# Fitting a nanobody to a thioredoxin family protein

A protein surface that mixes flexible polar side chains with hydrophobic ones makes a double demand: a binder must cover the greasy parts while replacing the hydrogen bonds that the polar parts make with water. Here such a surface belongs to a thioredoxin family protein from Neorhodopirellula lusitana, and the binder is a nanobody. All structures and changes in binding described here are computed predictions, not measurements.

Target: MKSSTTIRFTTALLFAITIATSTVQAEIPWQRSPERTLQSARQSGKPIVVFVTTQWCHYCQKMKKQTWSDGQVQATISRDFEPLMLDGDKDQQIVKQLGIRGYPATLVYDSHGSFLAMKSGFMTPEVATNWLSATRRR

Starting nanobody: QVQLVESGGGLVQAGGSLRLSCAASGSISSINSMGWYRQAPGKQRDFLAVITRGGSASYADSVKGRFTISRDNAKNTAYLQMNSLKVEDTAVYYCAANHGRSLEFPYWGQGTQVTVSS

Here is the predicted structure of the unmutated complex.
């Protein structure tokens, strides 16, 4: 009566290699040249996010301090987008070409430079993350 | 589809004036901004001026004060008034137009020659 079956699990090293991901989320590497950003987007296949600002825009400064400095927003942009920043005073040619009438404005283009979406005004980090994710699927 | 046709180029003496026209046709209801560029032999194409549908304009530093962009939305036409012309203004002048908010102008004319003689 009774055979003993001893099943030994070899506790293979199941230490999850806790890769200490010292992910210091770098600031968004805003490019300043539409031409180079388009070239980068065509090479990477990533859509372009464009942030349009001015020197004297209160909500533009708030968005820089809160939204573009948010770690989740930074991770989303670093992973999925080519980032371009334009200034309505310094970059008047392209800002007028885009028909921007108010600041801040955030635009998304596909990797070939076709317009996908625009959001006028300030976005919180959560709103920006959700909006960017939604426009990416276009 | 938008087609652009430039006119008004020609030969002019230094210090003179010319007015270029750019007539748009086709799917013109979507045209937002229009611009002027030029290209001298052996050089890259240079931006000169851009105008929004609402009439707001911006200029390259090299032509500010001498050139004026305007548009007539009823005629779907942009203009470039060029005053105090210099030999260095000799180039082919191109019109461009944007529908929507494209990062590069998708529509270009064939160009019109402007020659400024001393």
């Amino acid at each position: 009566m009774k055979s003993s079956t001893t099943i030994r699990f070899t506790t293979a090293l199941l230490f999850a290699i806790t890769i200490a991901t010292s992910t210091v989320q770098a600031e968004i590497p805003w490019q300043r040249s539409p031409e180079r950003t388009l070239q980068s987007a065509r090479q990477s296949g990533k859509p372009i996010v464009v942030f349009v600002t001015t020197q004297w825009c209160h909500y533009c400064q708030k968005m820089k301090k809160q939204t573009w400095s948010d770690g989740q927003v930074q991770a989303t942009i670093s992973r999925d987008f080519e980032p371009l920043m334009l200034d309505g005073d310094k970059d008047q040619q392209i800002v007028k070409q885009l028909g921007i009438r108010g600041y801040p404005a955030t635009l998304v283009y596909d990797s070939h430079g076709s317009f996908l979406a625009m959001k006028s005004g300030f976005m919180t980090p959560e709103v920006a993350t959700n909006w960017l994710s939604a426009t990416r699927r276009r | 589809q938008v087609q652009l046709v430039e006119s008004g180029g020609g030969l002019v003496q230094a210090g003179g004036s010319l007015r270029l026209s750019c007539a748009a046709s086709g799917s013109i209801s979507s045209i937002n901004s229009m611009g002027w560029y030029r290209q001298a032999p052996g050089k890259q194409r240079d931006f000169l001026a851009v105008i929004t549908r609402g009439g707001s304009a911006s200029y390259a530093d090299s032509v500010k004060g001498r050139f004026t962009i305007s548009r007539d939305n009823a005629k779907n036409t942009a203009y470039l008034q060029m005053n105090s012309l210099k030999v260095e203004d000799t180039a082919v002048y191109y019109c461009a137009a944007n529908h929507g908010r494209s990062l590069e102008f998708p529509y270009w004319g064939q160009g019109t020659q402007v020659t400024v003689s001393s």

Numbering runs sequentially along each chain rather than following an antibody scheme.

The site centres on a target helix bearing Gln92, Gln93, Lys96, Gln97 and Leu98. The nanobody's CDR2 loop meets Gln92, Gln93 and Lys96, while CDR1 touches Gln97. CDR3 hydrogen-bonds to the backbone around the helix end and reaches the target's Leu38, Tyr109, Phe115 and Met118. Each candidate is made from the best design so far, the baseline, and compared with it. Edits are always to the nanobody.

## Candidate 1

Gly100 to Arg and Leu103 to Phe, both in CDR3, together score below the baseline. Arg100 only grazes the target's Phe115. Phe103 keeps the backbone hydrogen bond to Gln97 and reaches Pro34, Ile48 and Leu84, but gives up Leu98. The ring may fit less well despite its wider reach, though either edit could be responsible.

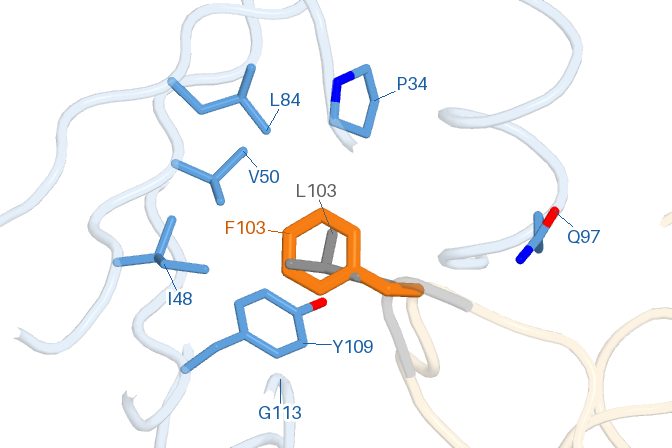
Leu103 to Phe near the target's Pro34, Ile48, Leu84 and Tyr109, with the old side chain gray, the new one orange and target residues blue. Throughout, dashed lines are the polar contacts of just the one model drawn; the text follows the consensus of the predictions, so the two can differ.

## Candidate 2

Ala57 to Ser in CDR2 with Phe105 to His in CDR3 ranks far worse, and the complex cannot be modelled reliably. In the baseline, Ala57 only brushes the target's Lys96, whereas Phe105 lies against Gln97. A smaller, more polar ring may cover that glutamine poorly, but the edits are not separated.

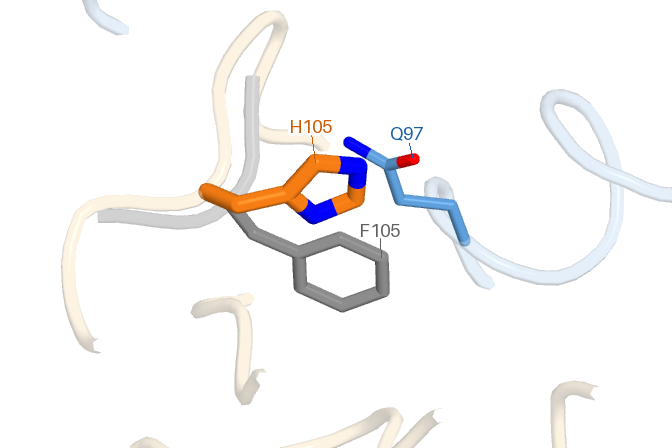
Phe105 to His beside the target's Gln97, with the variant laid onto the earlier pose.

## Candidate 3

His99 to Val in CDR3 is predicted to be advantageous and becomes the baseline. Neither residue keeps steady contact with the target, so the interface does not explain the gain. Valine's branched side chain might favor a useful loop shape.

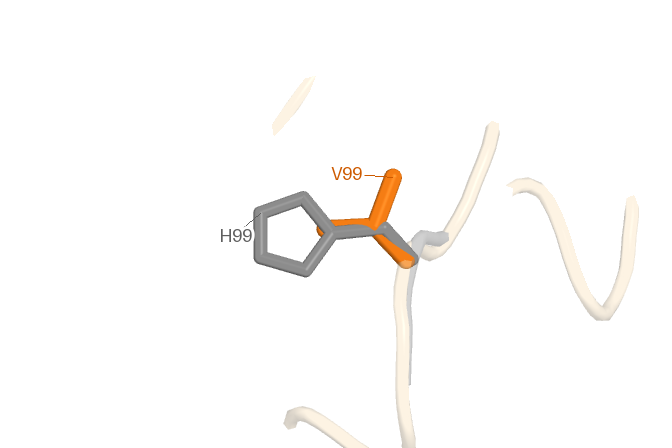
His99 to Val, with no target residue close enough to be drawn.

## Candidate 4

With Thr52 to Val in CDR2 and Arg101 to Lys in CDR3, the design ranks worse. Val52 rests against the target's Lys96 as threonine did. The nanobody's Arg101 hydrogen-bonds to the backbone of both Leu98 and Gly99; lysine keeps the Leu98 bond but loses Gly99. Arginine's broad guanidinium group plausibly bridges these carbonyls better, although losing the threonine hydroxyl may also matter.

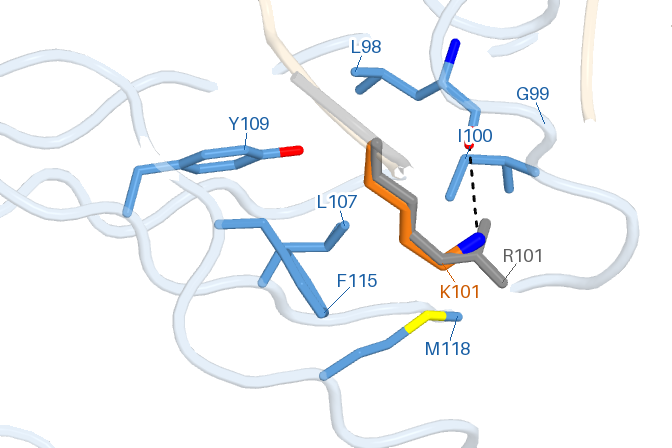
Arg101 to Lys among the target's Leu98, Gly99, Leu107, Phe115 and Met118.

## Candidate 5

Ala57 to Asp is predicted to be damaging. Like alanine, aspartate only skims the target's Lys96, forming no salt bridge, and the nanobody's Val50 loses contact with Gln93. A nearby opposite charge seems insufficient without the geometry to pair with it.

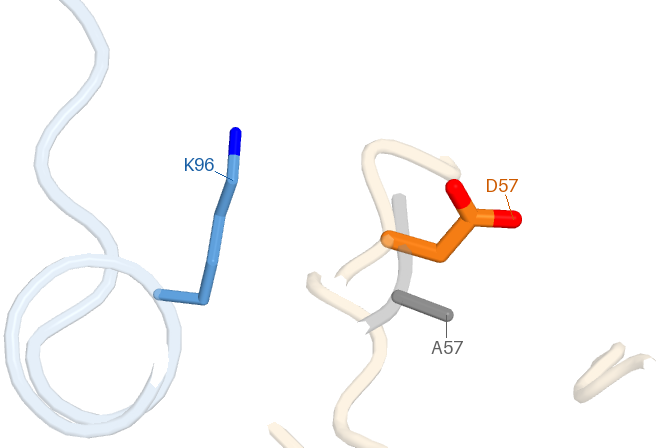
Ala57 to Asp near the target's Lys96.

## Candidate 6

Ser58 to Asp, also in CDR2, scores far below the baseline. Aspartate retains serine's contacts with the target's Gln92 and Lys96 and adds a hydrogen bond to the Gln93 backbone. That bond may not repay the cost of stripping water from a carboxylate.

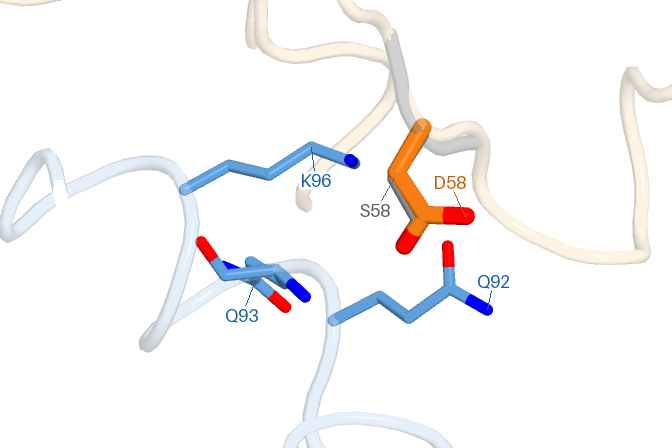
Ser58 to Asp beside the target's Gln92, Gln93 and Lys96.

## Candidate 7

Combining Ser33 to Glu in CDR1 with Thr52 to Arg ranks far worse and leaves the binding arrangement uncertain. Baseline Ser33 hydrogen-bonds to the target's Gln97 backbone, and Thr52 touches Lys96. Long, charged replacements could crowd both spots, and arginine could repel the lysine.

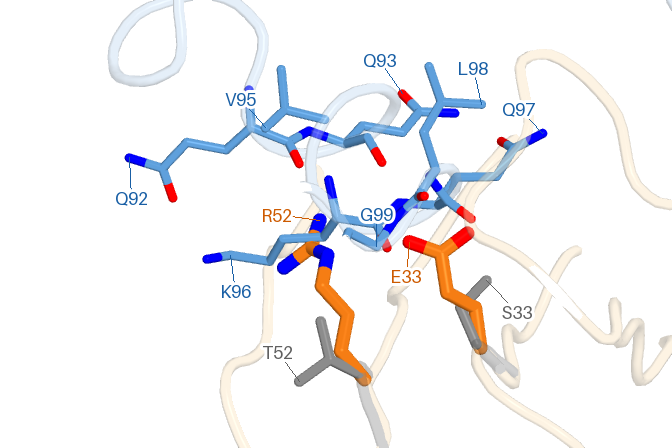
Thr52 to Arg and Ser33 to Glu near the target's Lys96 and Gln97, with the variant laid onto the earlier pose.

## Candidate 8

Ser58 to Arg is predicted to be severely damaging. Arginine touches the target's Gln93 as well as Gln92 and Lys96, but brings a positive charge beside the lysine. Since aspartate also fares badly, this position may accommodate either charge poorly.

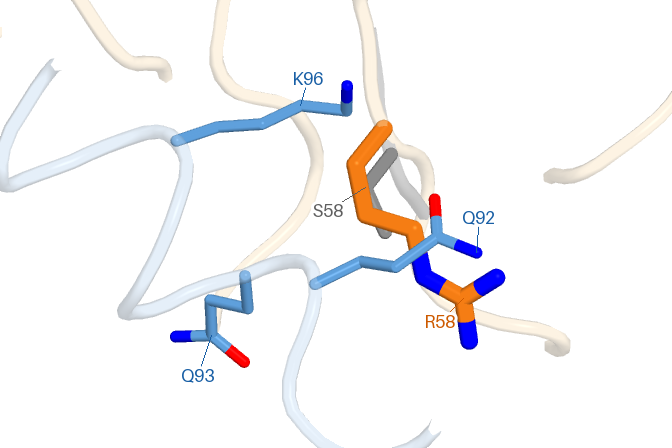
Ser58 to Arg against the target's Gln92, Gln93 and Lys96.

## Candidate 9

Asn32 to Tyr in CDR1, paired with Ser58 to Asn, scores far below the baseline, and no dependable complex emerges. Asn32 originally sits at the fringe of the target's Leu98 and Gly99, where a large ring might not fit. With both changed, the result cannot show whether neutral asparagine suits position 58.

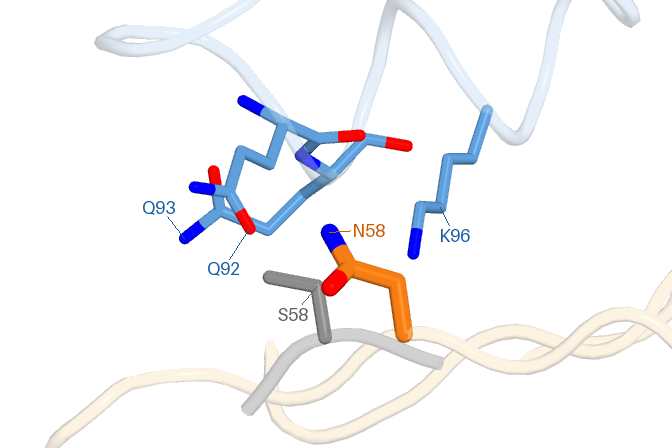
Ser58 to Asn near the target's Gln92, Gln93 and Lys96.

## Candidate 10

The CDR3 pair Asn98 to Tyr and Ser102 to His ranks far worse, and the nanobody docks differently. Asn98's hydrogen bond to the target's Gln97 backbone disappears, with tyrosine lying against Phe115 instead. His102 makes only glancing contacts, including Glu35 and Leu38. The larger side chains may be incompatible with the original fit.

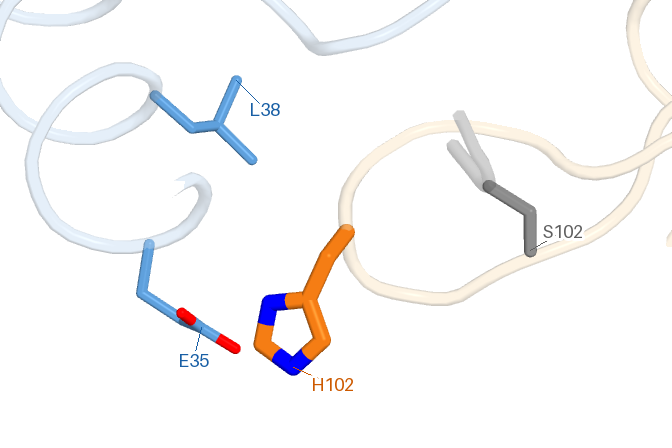
Ser102 to His near the target's Glu35 and Leu38, with the old binder laid onto the new pose.

## Candidate 11

Gly54 to Glu in CDR2 together with Leu103 to Ile scores above the baseline, and both edits carry forward. Glycine had no steady partner, but glutamate forms a salt bridge with the target's Arg101, a loop residue distinct from the nanobody's own Arg101. Ile103 keeps the Gln97 backbone bond and the Tyr109 contact while losing Leu98. The new charge pair is the likelier benefit, though this candidate alone cannot establish that.

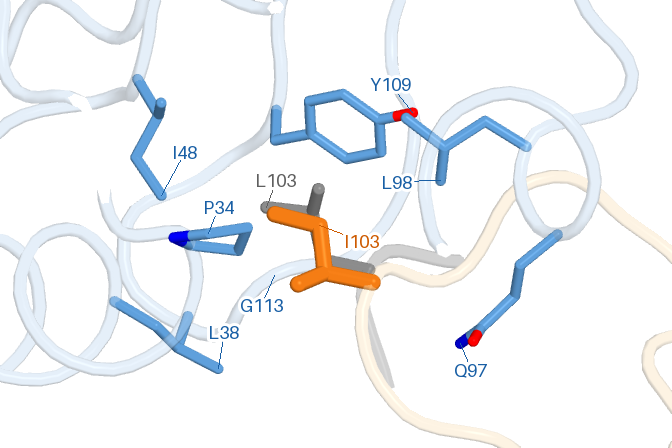
Leu103 to Ile among the target's Leu38, Gln97, Leu98 and Tyr109.

## Candidate 12

Reverting Ile103 to Leu is predicted to be tolerated, with essentially no change, so the baseline keeps isoleucine. Leucine picks up the target's Leu38 and Leu98 to no evident advantage. The two isomers appear interchangeable, which points to Glu54 as the source of the previous gain.

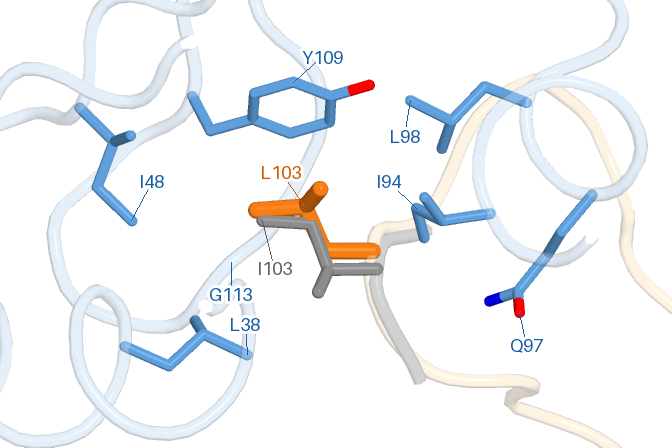
Ile103 to Leu near the target's Leu38, Leu98 and Tyr109.

## Candidate 13

Ser58 to Tyr with Ile103 to Leu ranks better and becomes the baseline. Tyrosine spreads across the target's Gln92, Gln93 and Lys96, while the nanobody's Val50 lets go of Gln93. Leu103 regains Leu98, but that edit was neutral alone, so tyrosine probably supplies the benefit. Arginine reached the same residues and fared badly, suggesting that what counts is a flat, uncharged surface against these long side chains.

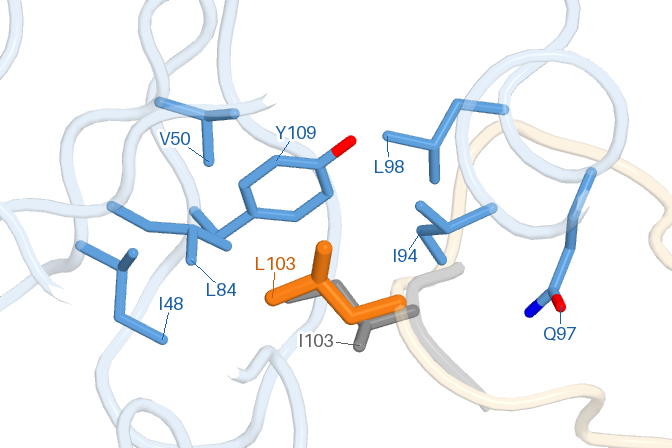
Ile103 to Leu among the target's Ile48, Gln97, Leu98 and Tyr109.

## Candidate 14

Ser33 to Gly plus Ser56 to Gly in CDR2 is predicted to be strongly damaging. Removing the hydroxyls eliminates Ser33's hydrogen bond to the target's Gln97 backbone and Ser56's to Lys96. Glu54 also lies less closely against the target's Arg101. Lost bonds and added loop flexibility could both contribute.

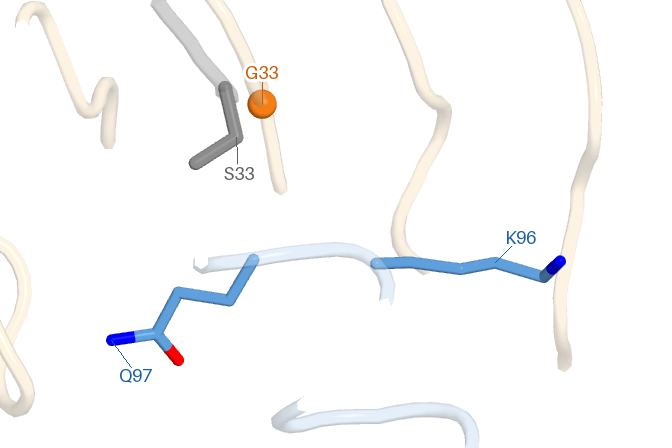
Ser33 to Gly beside the target's Lys96 and Gln97.

## Candidate 15

Thr52 to Pro with Ser56 to Gly scores below the baseline. Proline scarcely reaches the target's Lys96, although Gly56 now hydrogen-bonds to it through the backbone. The nanobody's Tyr37 gains a bond to Gln93 and Val50 meets Gln97, but Glu54 loses its salt bridge. A reshaped CDR2 may be pulling that charge pair apart.

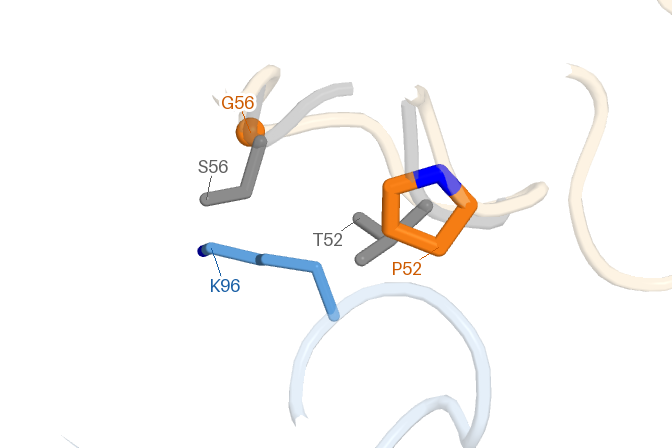
Thr52 to Pro and Ser56 to Gly near the target's Lys96.

## What this target wants

The best design overall is candidate 13, which differs from the start by Gly54 to Glu, Ser58 to Tyr and His99 to Val. It ranks far better than the starting nanobody, and its interface is modelled with confidence.

Final nanobody: QVQLVESGGGLVQAGGSLRLSCAASGSISSINSMGWYRQAPGKQRDFLAVITREGSAYYADSVKGRFTISRDNAKNTAYLQMNSLKVEDTAVYYCAANVGRSLEFPYWGQGTQVTVSS

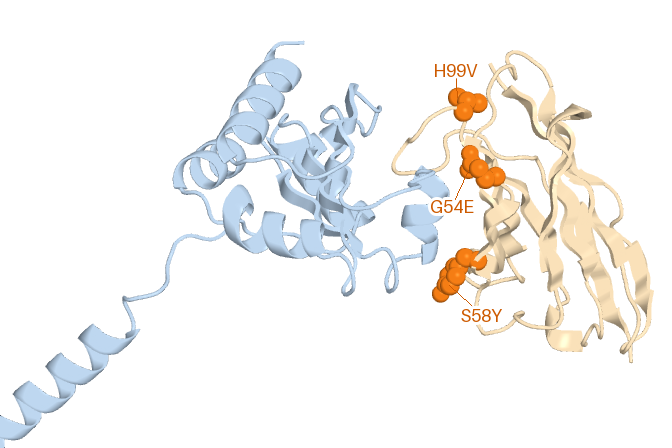
The whole final complex, with the target pale blue, the nanobody pale orange and side chains that differ from the start as orange spheres.

In CDR2, the predictions favor glutamate at 54 to pair with the target's Arg101, and tyrosine at 58 to cover Gln92, Gln93 and Lys96. In CDR3, they favor valine over histidine at 99, for reasons the contacts do not reveal, and either leucine or isoleucine at 103 against the target's Tyr109.

The best model also retains the nanobody's Ser33, Asn98 and Arg101 as hydrogen-bond partners for the target backbone from Gln97 to Gly99, Thr52 and Ser56 at Lys96, and Phe105 over Gln97. These were edited only in pairs, so their individual importance remains uncertain.

The predictions disfavor aspartate at 57, aspartate or arginine at 58, and combinations that enlarge or remove the small polar side chains along the target helix. Extra contacts alone are no guarantee of stronger predicted binding: the side chain's chemistry must suit the surface it meets.